User: Which surface of the target, named simply Secreted protein, does this 94-residue minibinder cover?

The target sequence: MSIHTRPWRLPLAALLLGLSGAALAHNPICECEEVQAGEIRCKGGFSDGSGAPGVTLDVIGYDEQILVPGKLGADSTLTFKRPDGEFYVLFDAGPGHVVEIDHADIAAP

The starting binder: QQQQQFQQMYQQYQQGQLSVEEIELMLWIGHQMIKQMAAAVKKNKKKKTQEAQQAAENLKNFREQFKHIRKQVRADIDQQKKQQRAKRKKKQQQ

Structure prediction before any mutation:
């Protein structure tokens, strides 16, 4: 076994352990799609099937300005106008319960 | 405080000493700092004092620093994901 010959970096080992920890009942999930040209809808929730009403969902530009400060509605969704530049979406239910979605992963129609 | 905590974690990240979970915590702390600094700027908006100018400058400087840190972190994570995908493909031939 040559596992020990590779430099043991904490980020690589933690990534593997994080995947193995998928048995946790309350892992955050967030998916975003363009529902119409220039309009994005994100839906948040958790791996146990629960919703995420009222959870913070911020749209942040690459300059780290908050372009759309938001919260998921009662249906666990938020719809917003697609920013013109580069951005990411941050689902934030607290430390360790964060999902980041880069704008490049949200396909334009 | 949070700023000292963030700087210490970033030094540890640069030395390869943070797990992915700890890196994500570092980024989360950075987002909270930006929110707090933005709130301070907004609270001082009507005051034309040196405190108001310093709050705005602190926010601007930290946004620039955090932008750079996030870019570095994203590049590292993307490289690790490419290595993991290559390992999985070799494993599928067993």
């Amino acid at each position: 076994m040559s596992i020990h010959t590779r430099p043991w970096r904490l980020p690589l080992a933690a990534l593997l352990l994080g995947l193995s920890g998928a048995a946790l009942a309350h892992n955050p999930i967030c998916e975003c799609e363009e529902v119409q040209a220039g309009e994005i809808r994100c839906k948040g929730g958790f791996s146990d099937g629960s919703g995420a009403p009222g959870v913070t969902l911020d749209v942040i530009g690459y300059d780290e300005q908050i372009l759309v400060p938001g919260k998921l509605g009662a249906d666990s969704t938020l719809t917003f106008k697609r920013p013109d530049g580069e951005f990411y979406v941050l689902f934030d239910a607290g430390p360790g319960h964060v999902v980041e979605i880069d704008h490049a992963d949200i396909a334009a129609p | 405080q949070q700023q000292q905590q963030f700087q210490q974690m970033y030094q540890q990240y640069q030395q390869g000493q943070l797990s992915v979970e700890e890196i994500e915590l570092m980024l989360w702390i950075g987002h909270q700092m930006i929110k707090q600094m933005a709130a301070a700027v907004k609270k001082n908006k009507k005051k034309k004092t040196q405190e108001a100018q310093q709050a705005a400058e602190n926010l601007k400087n930290f946004r620039e620093q955090f932008k750079h840190i996030r870019k570095q972190v994203r590049a590292d994570i993307d490289q690790q994901k490419k290595q993991q995908r290559a390992k999985r493909k070799k494993k599928q031939q067993q």

Reply: It covers a patch of strands and loops where the target's acidic D58, E64, D92 and E100 lie among I66, Y88, L90 and P95. From the binder's second helix, W28 and Q32 hydrogen-bond to target D92, H31 bonds to Y88, and K35 pairs with D58. From its third helix, R63, F66 and R70 meet target E64, while R70 and R74 pair with E100.

All structures and binding effects here are computed predictions, not laboratory measurements. Each candidate is made from, and compared with, the best design so far, called the template.

User: What do V20→M, W28→Y and K87→E do together?

Reply: This candidate is predicted to bind worse. Tyrosine keeps the hydrogen bond to target D92, but rests against D92 and V98 instead of G94 and P95, and the binder shifts. Losing the broad tryptophan ring is a plausible cause, since the other sites make no lasting contact, though the edits are not separated.

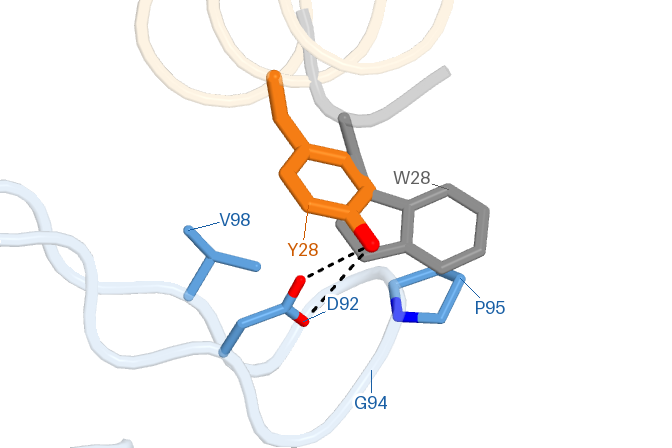
W28→Y, with the old side chain gray, the new one orange, and target D92, G94, P95 and V98 blue. In every panel, a dashed line is a polar contact in that particular model; the description keeps to bonds found in a majority of the models.

User: And R63→Y alone?

Reply: It is predicted to bind far worse. Arginine hydrogen-bonds to the backbone of target E64 and lies along E64 and Q65. With tyrosine, the binder cannot be placed reliably. A rigid ring may suit this loop less than a flexible polar chain.

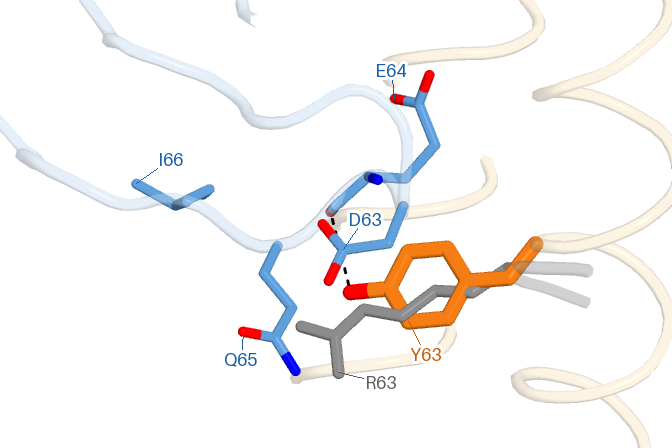
R63→Y beside target D63, E64, Q65 and I66.

User: What about L18→R, in a binder loop?

Reply: This one is predicted to bind better, and it becomes the template. Neither residue holds a contact with the target. Elsewhere, binder H31 trades its hydrogen bond to target Y88 for packing, but the contacts do not explain the gain.

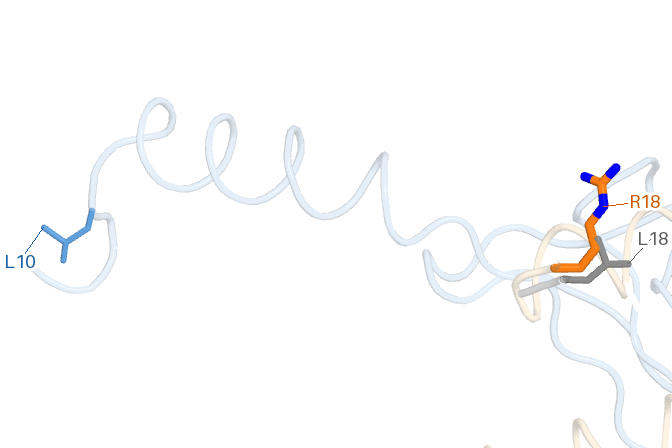
L18→R with target L10.

User: How do W28→V, K67→F and R70→I fare?

Reply: Together they are predicted to bind far worse, with no dependable arrangement on the target. In the template, W28 bonds to target D92 and covers G94, P95 and V98, R70 pairs with E64 and E100, and K67 grazes the Y62 loop. Nonpolar replacements cannot supply those bonds, which may explain the loss.

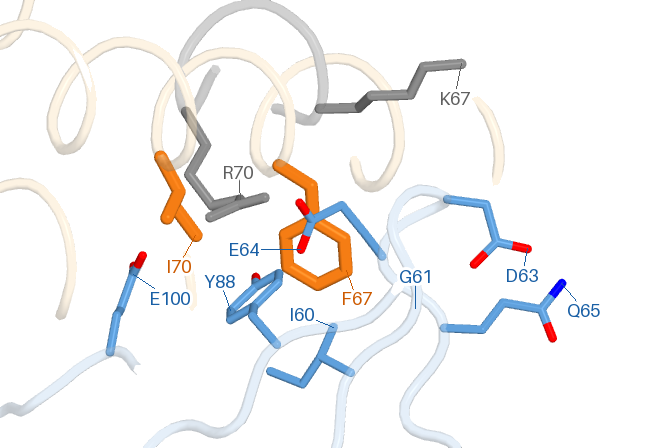
R70→I and K67→F laid onto the template's pose, near target E64, Y88 and E100.

User: Suppose the edits are L27→H, I34→M and R63→M?

Reply: The result is predicted to bind far worse, and its position is uncertain. Binder L27 has no regular partner, but I34 leans on target E64 and R63 bonds to its backbone. Methionine's side chain cannot donate that hydrogen bond, one possible contribution.

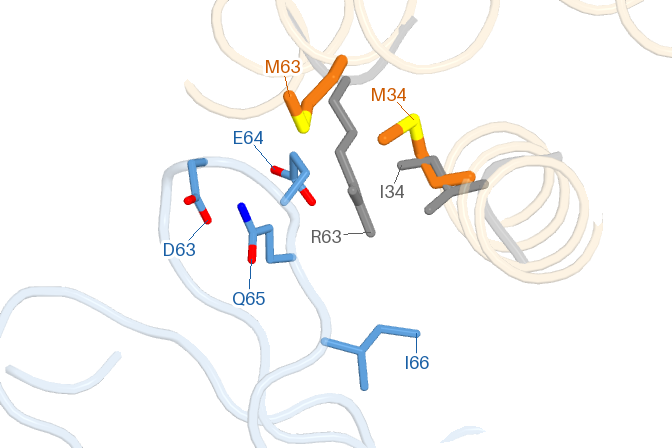
R63→M and I34→M laid onto the template's pose, by target D63, E64, Q65 and I66.

User: What happens with Q32→R, R63→N and R70→K?

Reply: This combination is predicted to bind far worse, and no convincing complex emerges. The original side chains bond to target D92, the E64 backbone, and E64 and E100, respectively. All replacements are polar, so reach and geometry probably matter as well.

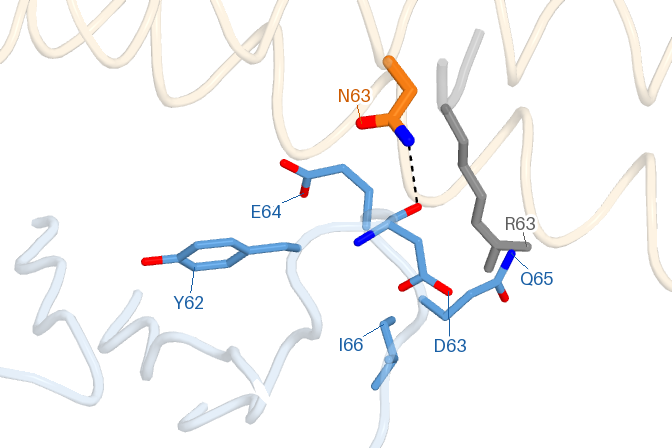
R63→N beside the target loop from Y62 to I66.

User: And W28→L by itself?

Reply: With leucine, the candidate is predicted to bind far worse. Tryptophan's bond to target D92 and its packing over G94 and P95 vanish, leaving a slight brush with V98. The binder shifts, detaching its Q32 from target D92 and its K35 from D58. New hydrogen bonds from binder H31 and R63 do not compensate, suggesting that the large ring anchors the second helix.

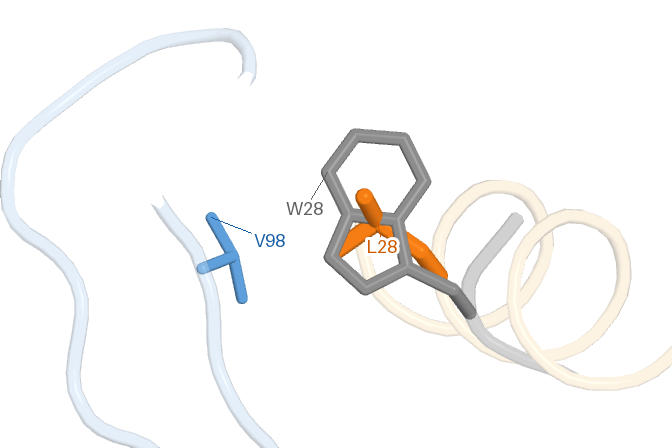
W28→L near target V98, with the old binder laid onto the new pose.

User: What does I34→S do?

Reply: The serine version is predicted to bind worse. Isoleucine rests against target E64, whereas serine scarcely reaches it, and binder R63 loses its packing against target Q65. The small side chain probably leaves this spot underfilled.

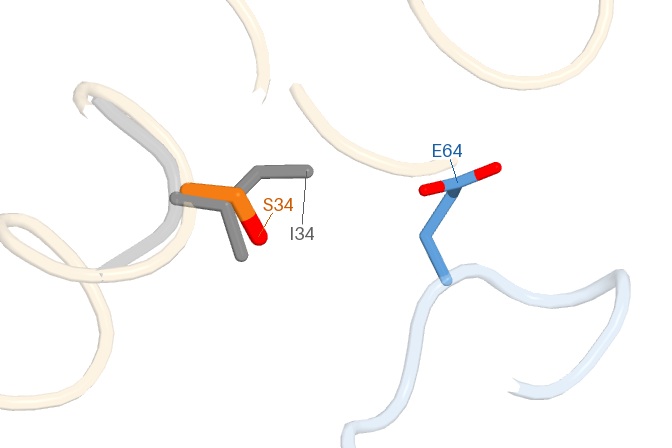
I34→S next to target E64.

User: How about R63→Q, F66→K and R74→K, all in the third helix?

Reply: This candidate is predicted to bind better, so these edits join L18→R in the template. Q63 preserves the backbone bond to target E64, and K74 the salt bridge to E100. Where phenylalanine only packs against target E64, K66 also forms a salt bridge with it and hydrogen-bonds to Y88.

Binder R70 releases target E64, binder H31 moves from target Y88 to D58, and binder W28 adds packing against target D92. Lysine's carbon chain and charged tip seem suited to this acidic spot, but the gain belongs to the edits jointly.

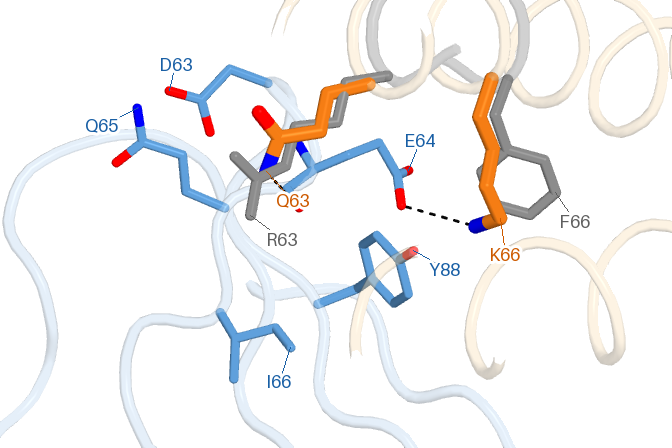
R63→Q and F66→K with target E64, Q65 and Y88.

User: What follows from Q32→F, I34→T and K74→I?

Reply: The binder is predicted to bind far worse. F32 gives up the hydrogen bond to target D92, and I74 the salt bridge to E100. T34 settles against target I66, which isoleucine now only skims, while binder H31 and K35 leave it. Although binder R70 regains target E64, the lost polar partners probably count for more.

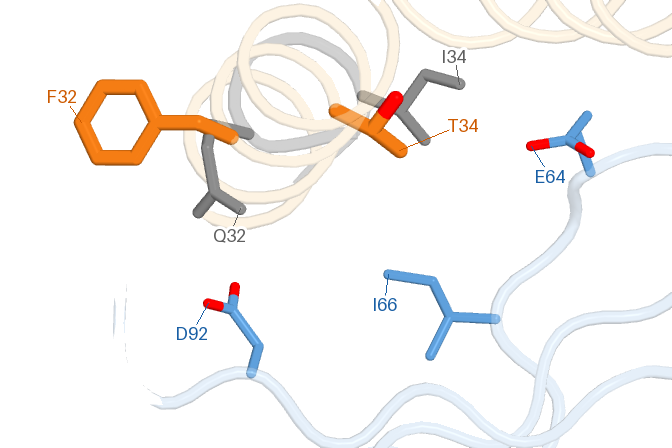
I34→T and Q32→F near target E64, I66 and D92.

User: And A40→P, Q53→R and K67→A?

Reply: Predicted binding is about the same, so the template stands. Binder positions 40 and 53 have no stable target contact, and position 67 exchanges packing against target Y62 for D63. That lysine appears dispensable.

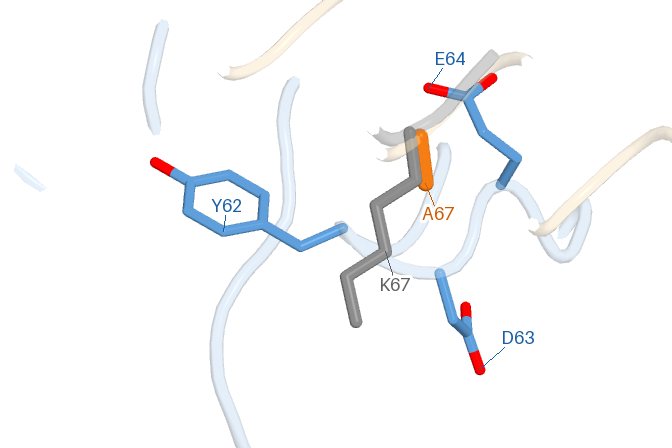
K67→A beside target Y62, D63 and E64.

User: Does Q83→E change anything?

Reply: It is predicted to bind about as well, and is not kept. Neither side chain engages the target from this stretch of the third helix.

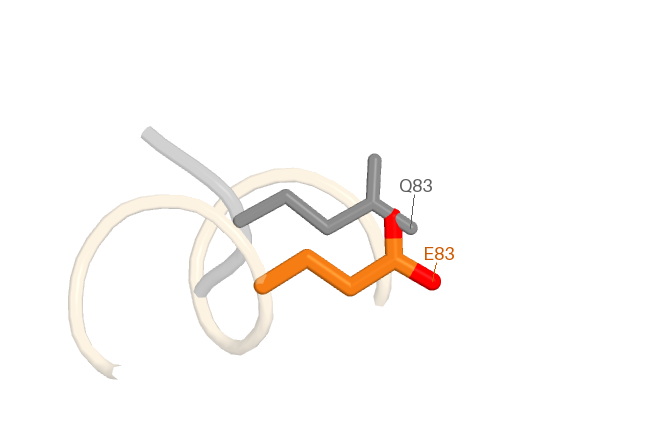
Q83→E, with no target residue close enough to draw.

User: What about K35→Q, K67→L and K74→E?

Reply: This set is predicted to bind far worse, and the binder sits differently. The salt bridges to target D58 and E100 disappear. Q35 finds no partner, L67 lies against target Y62, Y88 and E100, and E74 against V99. Removing positive charges and adding a negative one plausibly clashes with this acidic surface.

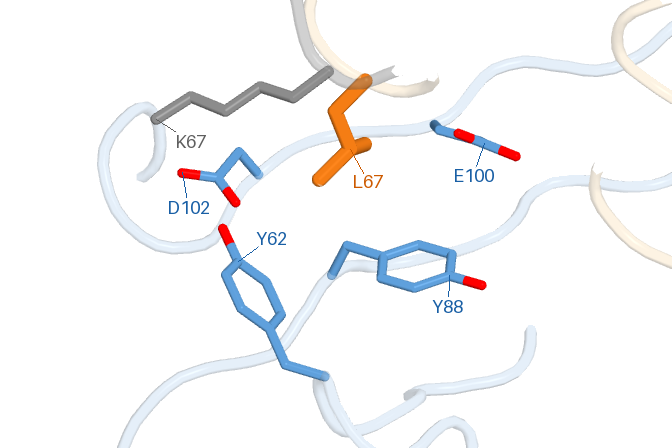
K67→L among target Y62, Y88, E100 and D102, with the old binder laid onto the new pose.

User: How do H31→K, Q63→R and K66→F compare?

Reply: They are predicted to bind worse than the template. H31 bonds to target D58 and nestles against I60, I66 and L90, whereas K31 keeps L90 and turns to E64 and Y88. R63 retains the backbone bond and regains target Q65, but F66 lacks lysine's bonds to E64 and Y88. K31 takes over those partners, perhaps at too high a cost around target D58.

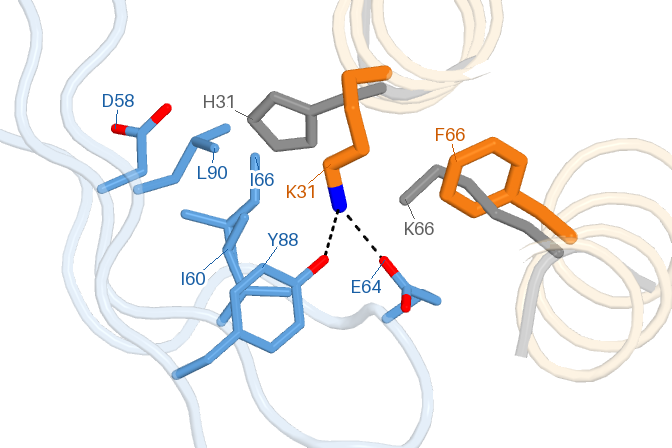
H31→K and K66→F with target D58, I60, E64, I66, Y88 and L90.

User: And K66→M on its own?

Reply: The methionine candidate is predicted to bind far worse. It still rests on target E64, but loses the salt bridge and the hydrogen bond to Y88. The binder shifts, with its H31 moving from target D58 to E64. Since the two side chains are similar in length, lysine's charged tip is probably what matters.

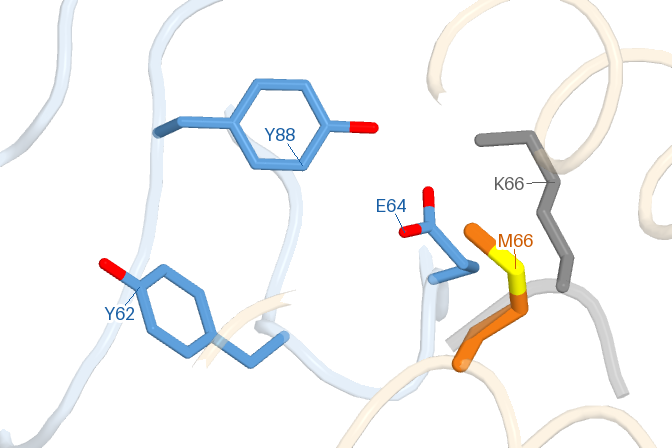
K66→M near target Y62, E64 and Y88.

User: What of Y13→F, in the first helix?

Reply: Predicted binding hardly changes, and tyrosine stays. With or without its hydroxyl, the ring makes no sustained target contact.

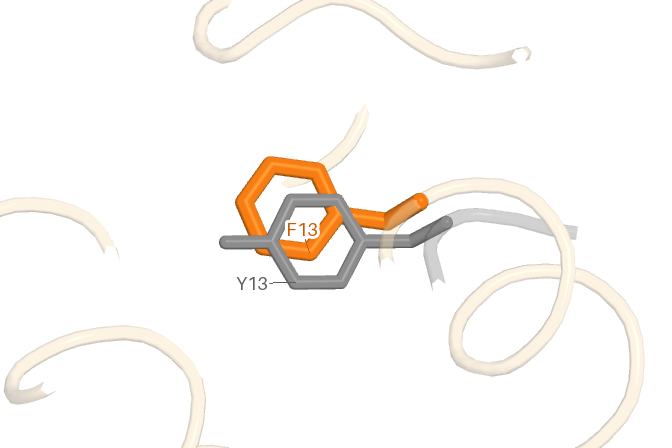
Y13→F, with the old binder laid onto the new pose and no target residue near enough to draw.

User: What do Q63→N, K66→Y and R70→Y give?

Reply: They give a candidate predicted to bind far worse, with no trustworthy placement. Asparagine shortens the side chain that reaches the target's E64 backbone, and the tyrosines remove the charges paired with E64 and E100. Lost reach, lost charge and added bulk could all contribute.

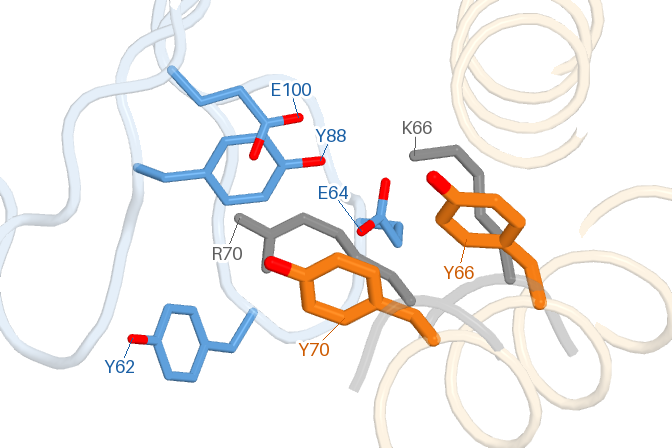
R70→Y and K66→Y laid onto the template's pose, near target Y62, E64, Y88 and E100.

User: And K91→Q?

Reply: It is predicted to bind much like the template, which stays. Neither residue holds onto the target, so positive charge presumably matters mainly where it has a partner.

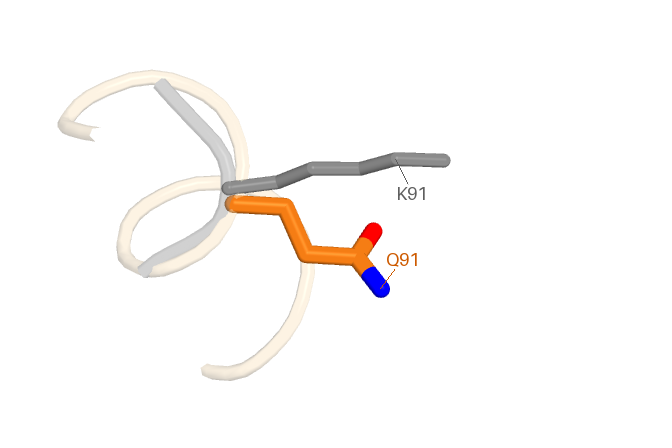
K91→Q, with no target residue within drawing range.

User: What does A55→L do?

Reply: It leaves predicted binding essentially unchanged and is not adopted. This third-helix position makes no persistent target contact with either side chain.

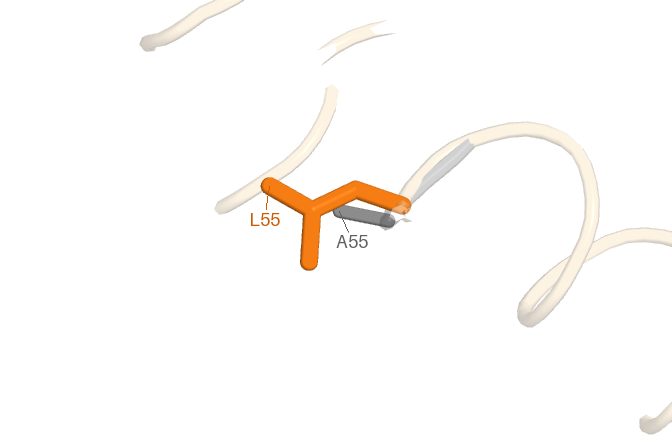
A55→L, with no target residue close enough to show.

User: Which design is best overall?

Reply: The template carrying L18→R, R63→Q, F66→K and R74→K is predicted to bind far better than the start, with a confidently modelled interface.

Its sequence: QQQQQFQQMYQQYQQGQRSVEEIELMLWIGHQMIKQMAAAVKKNKKKKTQEAQQAAENLKNFQEQKKHIRKQVKADIDQQKKQQRAKRKKKQQQ

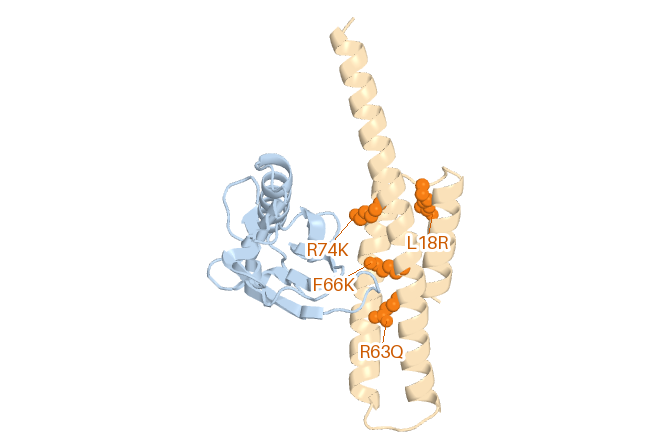
The final complex, with the target pale blue, the binder pale orange, and side chains that differ from the start as orange spheres.

User: What does this target want from a binder?

Reply: The predictions favor positive charges and hydrogen-bond donors placed at its acidic residues, supported by packing. On the binder's second helix, that means a broad tryptophan at 28 over target D92, G94 and P95, glutamine at 32 for D92, and histidine at 31 and lysine at 35 for D58 and I66. Isoleucine is preferred to serine at 34.

On the third helix, they favor a long polar side chain at 63 for the target's E64 backbone, lysine at 66 for E64 and Y88, and positive residues at 70 and 74 for E100. They disfavor shrinking W28, putting tyrosine at 63 and neutralizing K66, along with combinations that strip away partners for the target's acids.